Mutating a minibinder against an organic solvent tolerance-like protein

The target is an organic solvent tolerance-like N-terminal domain-containing protein from Alphaproteobacteria.

Target sequence: MSKFVKIFLYVVLLSNMAFSQNSGFGSLSSDRTEPVEFSSDRLVFNQEENLAELFDGVKIIQGATVLSAEYVKATYSKTNKLEKIFAERNIELKSNQDIARADKAVYSLTGNSISLTGNAQLIQGANNIMADQILINTETGLTQLVGSVKTVISPSTN

Starting binder sequence: MSLTVDLEPDPSNASENGSGKPKRYEVVKVRVRFEPDPDADASDSIADAFNTAAELIARRASQ

In silico complex, binder last:
Amino acid sequence: MSKFVKIFLYVVLLSNMAFSQNSGFGSLSSDRTEPVEFSSDRLVFNQEENLAELFDGVKIIQGATVLSAEYVKATYSKTNKLEKIFAERNIELKSNQDIARADKAVYSLTGNSISLTGNAQLIQGANNIMADQILINTETGLTQLVGSVKTVISPSTN
Amino acid sequence: MSLTVDLEPDPSNASENGSGKPKRYEVVKVRVRFEPDPDADASDSIADAFNTAAELIARRASQ
């Protein structure tokens, strides 16, 4: 790897400083036993690949949480337990009063975590926080924003 | 526990496997509602909703 590539990576790593806060997505794990609705224009279930795919107008609702996306893929473990939900394109995840948006998302049900990438955005009231990646702990609501973190601060101390 | 599914299966997908069971099911206008049994042990309703929908789709495709 050339020195210019190493220098570029160093600059990128400095801009990837993590920013942590709590969000309303901490209720997802406690809501796991609540009723679920999901809908889409089209569903493909593939037994050979052990996965399900939802196409167009995808919405998944549970408890205080709503996911909207254009595409969702649900994958299973070797023991046929649902393991991960992948979402792509025009993702909006709303829980309580918080909203997260991105181009891609991975919800690890076994890991109690959500990773959002691609123009990732967290909206909490008047606060708008953008990053390359948002990592959410669905048990605690601890939310880490990583890479090119930019905040729109609305001073309300007055 | 109840499941409400509004599906319109693709008959061409159901007939792809002339000598055996279909490996891939495609349905349209999907709406699934899963209500867990209040008397059951704690479970993952998202996982249960997808698993139950998959079983229902597979049964309809094999009719």

Every structure and every change in binding described here is a prediction, not a measurement.

1. The binder variant with arginine 24 to glutamate and phenylalanine 34 to methionine is predicted to bind worse than the starting design. Originally, Arg24 rests against target Val44, and Phe34 shares a backbone hydrogen bond with target Val36. The variant cannot be placed reliably on the target, so neither strand mutation can be singled out.

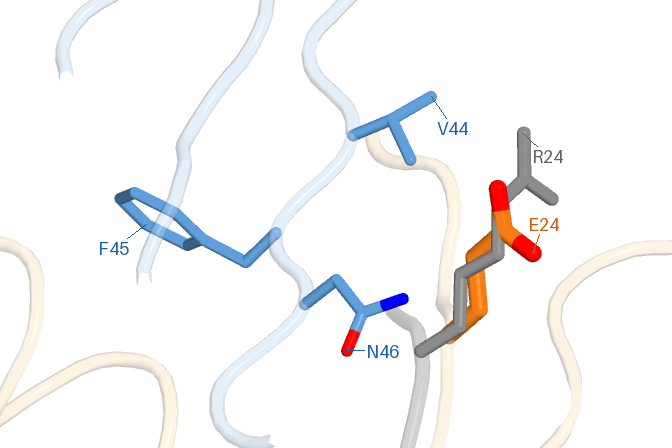
Arginine 24 to glutamate beside target Val44, Phe45 and Asn46, with the old side chain gray, the new one orange and target residues blue. Only one of the repeated predictions is pictured each time, with dashes for its possible hydrogen bonds; the text counts only contacts that most of the models share.

2. Phenylalanine 34 to tyrosine, with alanine 47 to asparagine, improves predicted affinity. Tyr34 keeps the backbone bond to target Val36. On the binder's helix, Asn47 touches target Leu82 as alanine did and adds a hydrogen bond to its backbone, while binder Asn51 gains one to the backbone of target Asn80. These amide bonds may explain the gain, though neither mutation is tested alone. Both enter the running best.

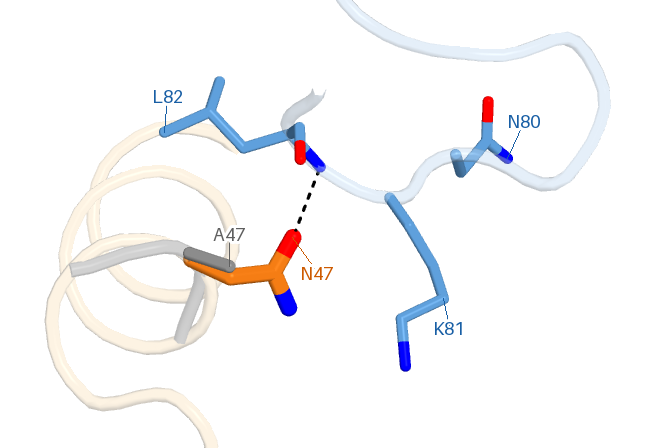
Alanine 47 to asparagine beside target Asn80, Lys81 and Leu82.

3. Valine 30 to leucine and tyrosine 34 to phenylalanine leave the binder's modelled hold far looser than that of the running best. Val30 pairs its backbone with target Ser40 and lies against target Leu43. A longer side chain might crowd this strand junction, but the variant yields no dependable structure to show it.

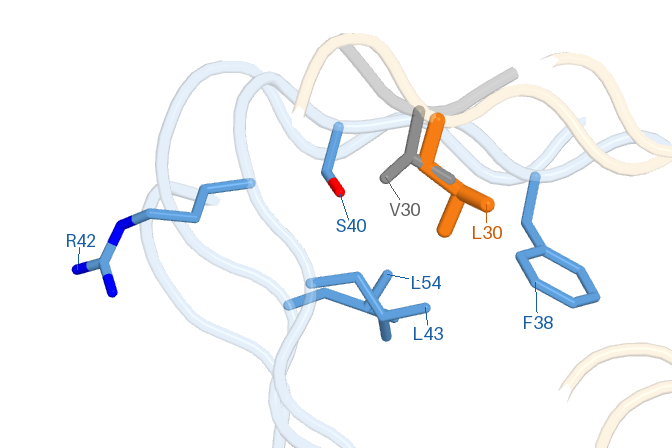
Valine 30 to leucine among target Phe38, Ser40 and Leu43.

4. Changing arginine 33 to glutamine and proline 36 to phenylalanine is predicted to hurt binding badly. In the running best, Arg33 forms a salt bridge with target Glu37, and the loop residue Pro36 meets target Glu34 and Pro35. The new arrangement is uncertain, but neutral glutamine cannot supply the charge pair, and phenylalanine may fit the loop poorly.

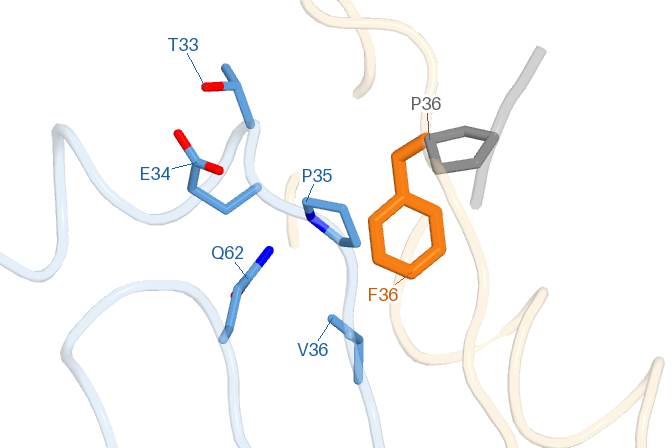
Proline 36 to phenylalanine near target Glu34, Pro35 and Val36.

5. The variant with valine 32 to isoleucine and serine 45 to lysine is expected to bind far worse. Val32 meets target Phe38 through both backbone and side chain, while the helix residue Ser45 hydrogen-bonds to the target backbone from Arg32 to Glu34. Both replacements add bulk, although without a trustworthy model of the complex, crowding remains a guess.

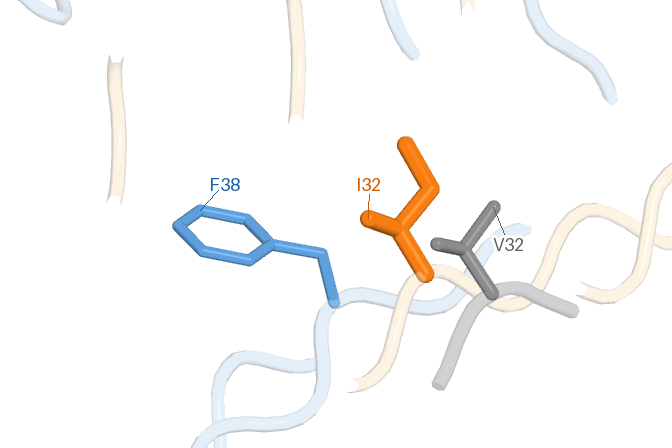
Valine 32 to isoleucine beside target Phe38.

6. Arginine 24 to leucine, with tyrosine 34 to phenylalanine, weakens predicted affinity. Leu24 keeps contact with target Val44, reaches target Asn46 and removes a positive charge close to target Arg42. Phe34 retains the backbone bond to target Val36. Apart from binder Val28 parting from target Arg42, the changes look harmless and do little to explain the loss.

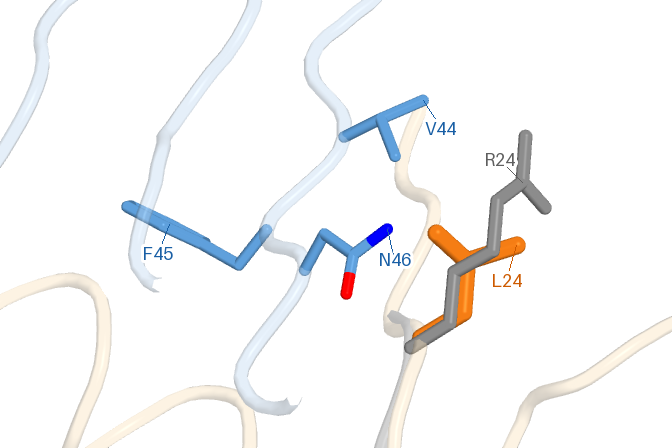
Arginine 24 to leucine beside target Val44, Phe45 and Asn46.

7. Glutamate 26 to proline and valine 27 to phenylalanine leave the computed hold about as it was. Pro26 gives up the salt bridge to target Arg42 and only grazes the target strand, while Phe27 preserves valine's backbone bond and contact with target Leu43. Gains elsewhere, including a hydrogen bond from binder Tyr25 to target Gln47, may offset the losses. Neither mutation is kept.

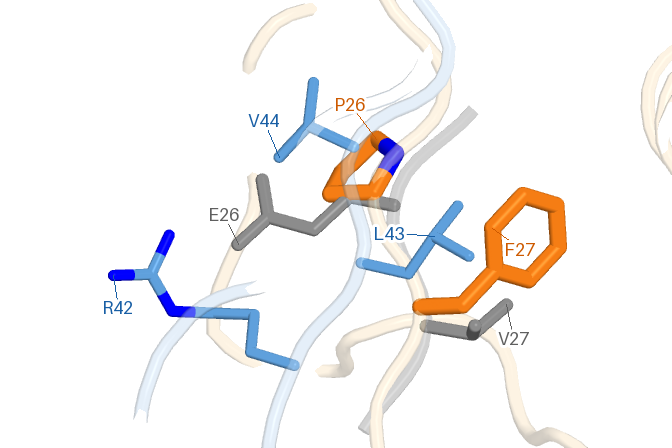
Glutamate 26 to proline and valine 27 to phenylalanine along target Arg42, Leu43 and Val44.

8. Changing isoleucine 46 to serine and alanine 49 to phenylalanine greatly hurts predicted binding. Both helix positions originally lean on target Val36, and Ile46 also touches target Gln62. Serine removes nonpolar surface, and phenylalanine may need more room than the site offers. No reliable binding geometry emerges to separate these possibilities.

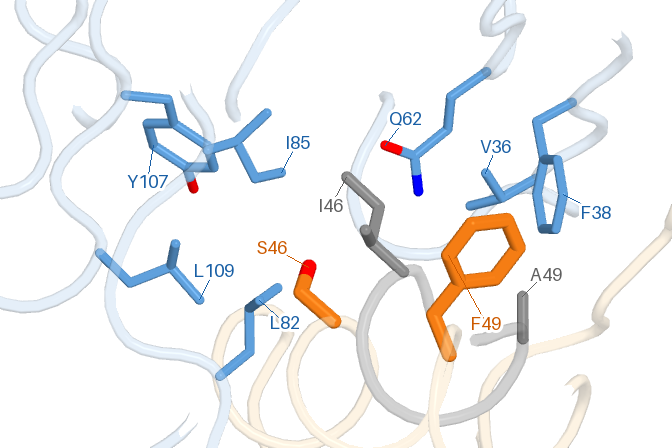
Isoleucine 46 to serine and alanine 49 to phenylalanine near target Val36, Phe38 and Gln62.

9. The variant with arginine 24 to lysine and alanine 53 to isoleucine is predicted to bind far worse. Position 24 shifts from target Val44 to Asn46, and helix position 53 from target Phe45 to Phe38. Binder Phe50 also leaves target Ala52 and gains a hydrogen bond to target Tyr76. The branched Ile53 may be reseating the helix, though the lysine could also contribute.

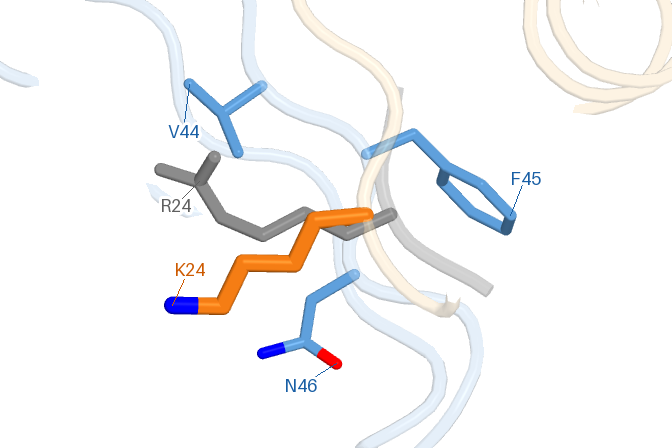
Arginine 24 to lysine beside target Val44, Phe45 and Asn46.

10. Valine 28 to histidine, with serine 45 to isoleucine, improves computed affinity. His28 lies against target Arg42 as valine did. Ile45 stays on target Thr33 but loses serine's hydrogen bonds to the target backbone, and the salt bridges to target Arg32 and Arg42 disappear. In exchange, binder Val30, Arg33 and Ala42 gain contact with target Ser40, Pro35 and Arg32, respectively. Better packing seems to outweigh the polar losses, and both mutations join the running best.

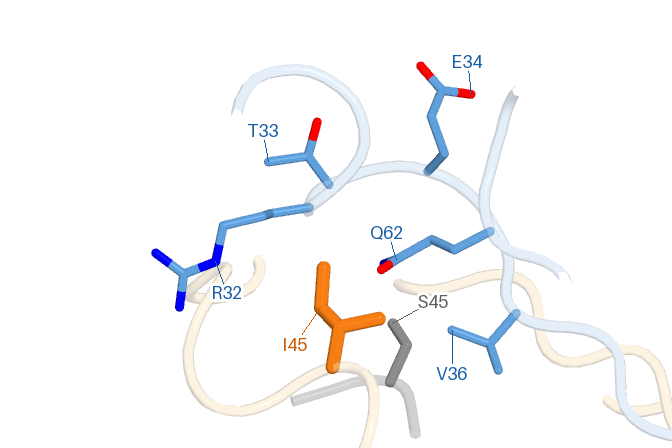
Serine 45 to isoleucine beside target Arg32, Thr33 and Glu34.

11. Arginine 31 to isoleucine and alanine 42 to asparagine loosen the predicted hold. On the strand, Ile31 keeps contact with target Ser39 and adds target Glu37. On the helix, Asn42 loses alanine's contact with target Arg32 and finds no lasting partner, while binder Phe50 leaves target Ile85. These losses, or the removal of a positive charge near target Glu37, may be responsible.

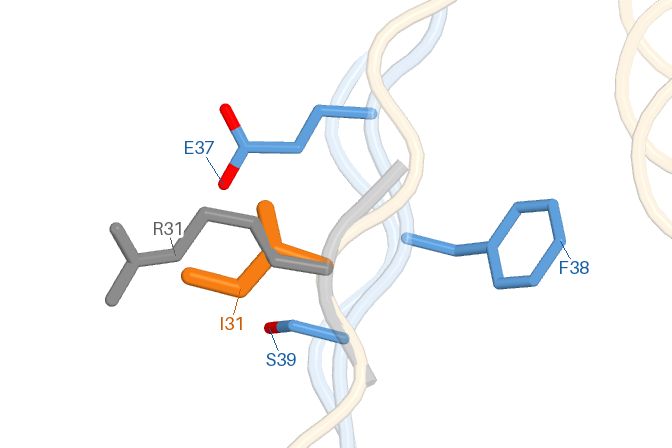
Arginine 31 to isoleucine beside target Glu37, Phe38 and Ser39.

12. Changing proline 22 to serine and tyrosine 34 to phenylalanine is expected to hurt binding severely. The loop residue Pro22 only brushes target Gln47, whereas Ser22 meets target Glu48. Phe34 keeps its backbone bond, but binder Val27 and Phe50 lose packing with target Leu43 and Ile85, respectively. Each return to Phe34 has fared poorly, suggesting that the tyrosine hydroxyl matters, although no contact shows why and another mutation is always present.

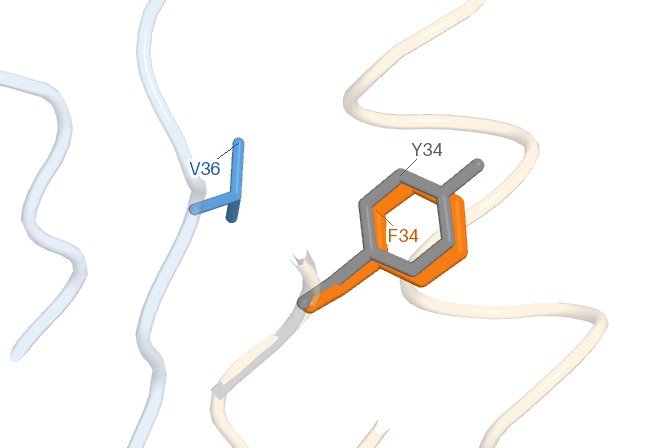
Tyrosine 34 to phenylalanine beside target Val36.

13. The variant with arginine 24 to lysine and arginine 33 to threonine is modelled to bind worse. Lys24 retains target Val44 and adds target Asn46. Arg33 had reached target Pro35 and paired with target Glu37, but the short, neutral Thr33 scarcely meets the target. The missing salt bridge is a plausible cause, though every replacement of Arg24 has also accompanied a decline.

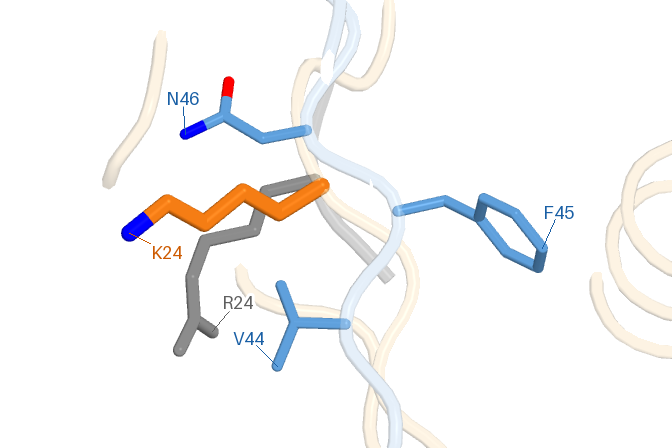
Arginine 24 to lysine near target Val44, Phe45 and Asn46.

14. Valine 32 to isoleucine, with tyrosine 34 to lysine, sharply weakens predicted affinity. The backbone bonds to target Phe38 and Val36 survive, and Ile32 still lies against target Phe38. Nearby, binder Arg33 loses its salt bridge to target Glu37, while binder Glu26 regains one with target Arg42. This exchange hardly explains so large a drop; extra bulk at 32 or the missing ring at 34 may matter more.

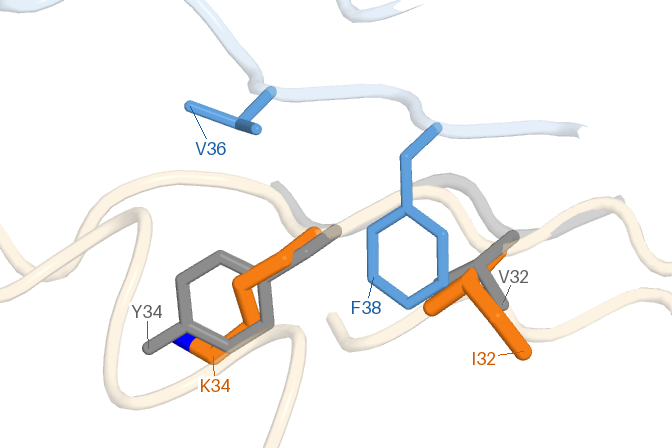
Valine 32 to isoleucine and tyrosine 34 to lysine beside target Val36 and Phe38.

15. Glutamate 26 to glutamine and proline 36 to valine leave the modelled hold far looser. In the running best, Glu26 touches target Arg42 and Val44, and Pro36 touches target Pro35. The variant's position is unresolved. Since position 26 accepted proline in design 7, suspicion falls on the loss of Pro36, whose ring may set the shape of its loop.

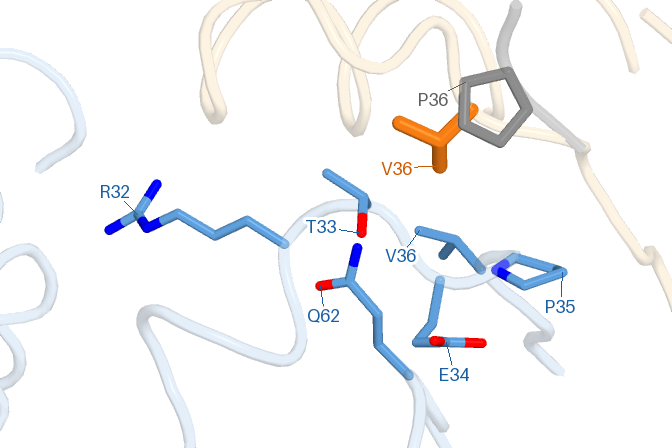
Proline 36 to valine near target Glu34, Pro35 and Val36.

16. Changing asparagine 51 to isoleucine and alanine 54 to leucine helps predicted binding. Ile51 trades a hydrogen bond to the backbone of target Asn80 for packing against that residue and target Tyr76. Where alanine reached only target Phe45, Leu54 also meets target Leu43 and Ala52, and binder Phe50 gains contact with target Ile60. The helix appears to cover this largely nonpolar surface more fully. Both mutations are kept.

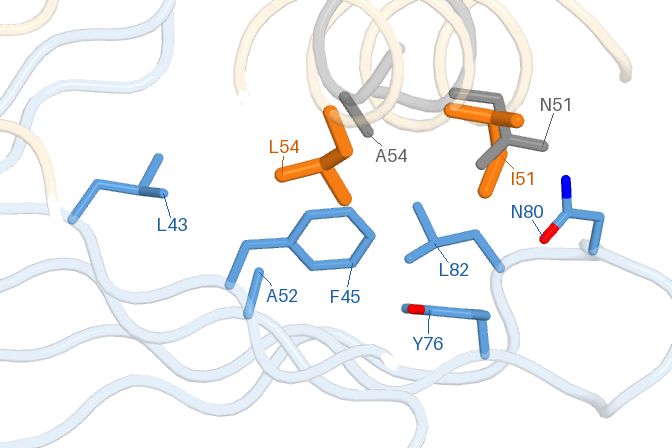
Asparagine 51 to isoleucine and alanine 54 to leucine among target Leu43, Phe45, Ala52, Tyr76 and Asn80.

Design 16 is the best overall and is predicted to bind far better than the start, with a confidently modelled interface. It carries His28, Tyr34, Ile45, Asn47, Ile51 and Leu54.

Final binder sequence: MSLTVDLEPDPSNASENGSGKPKRYEVHKVRVRYEPDPDADASDIINDAFITALELIARRASQ

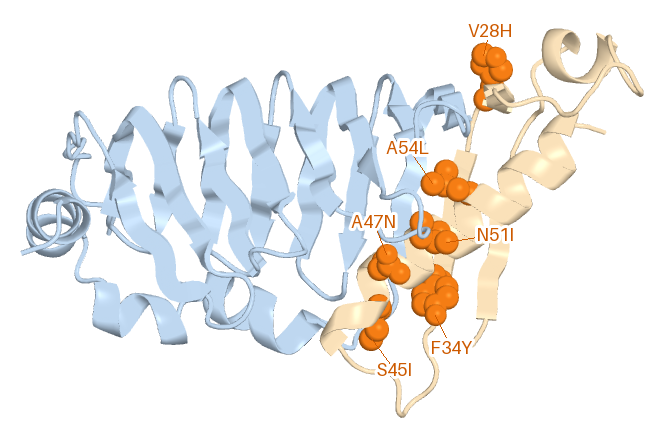
The final complex, with the target pale blue, the binder pale orange and side chains that differ from the start as orange spheres.

The predictions favor a binder whose backbone, from Lys23 to Tyr34, pairs with the target between Val36 and Gln47. Along this stretch they prefer compact valines at 30 and 32, arginine at 24, arginine at 33 opposite target Glu37, and tyrosine at 34, followed by proline at 36. The salt bridge from binder Glu26 appears dispensable.

They also favor a mostly nonpolar helix face: Ile45 against target Thr33, Ile46 and a small Ala49 over target Val36, Phe50 among target Phe38, Ile60, Leu82 and Ile85, Ile51 against target Tyr76, and Leu54 against target Leu43 and Phe45. An amide suits position 47, where it can reach the target backbone.

The predictions disfavor designs that enlarge binder positions 30, 32, 49 or 53, make 46 small and polar, put lysine at 45, or replace Arg24, Arg33, Tyr34 or Pro36. Because the mutations come in pairs, each single-residue preference is an inference, firmest where it recurs with different partners.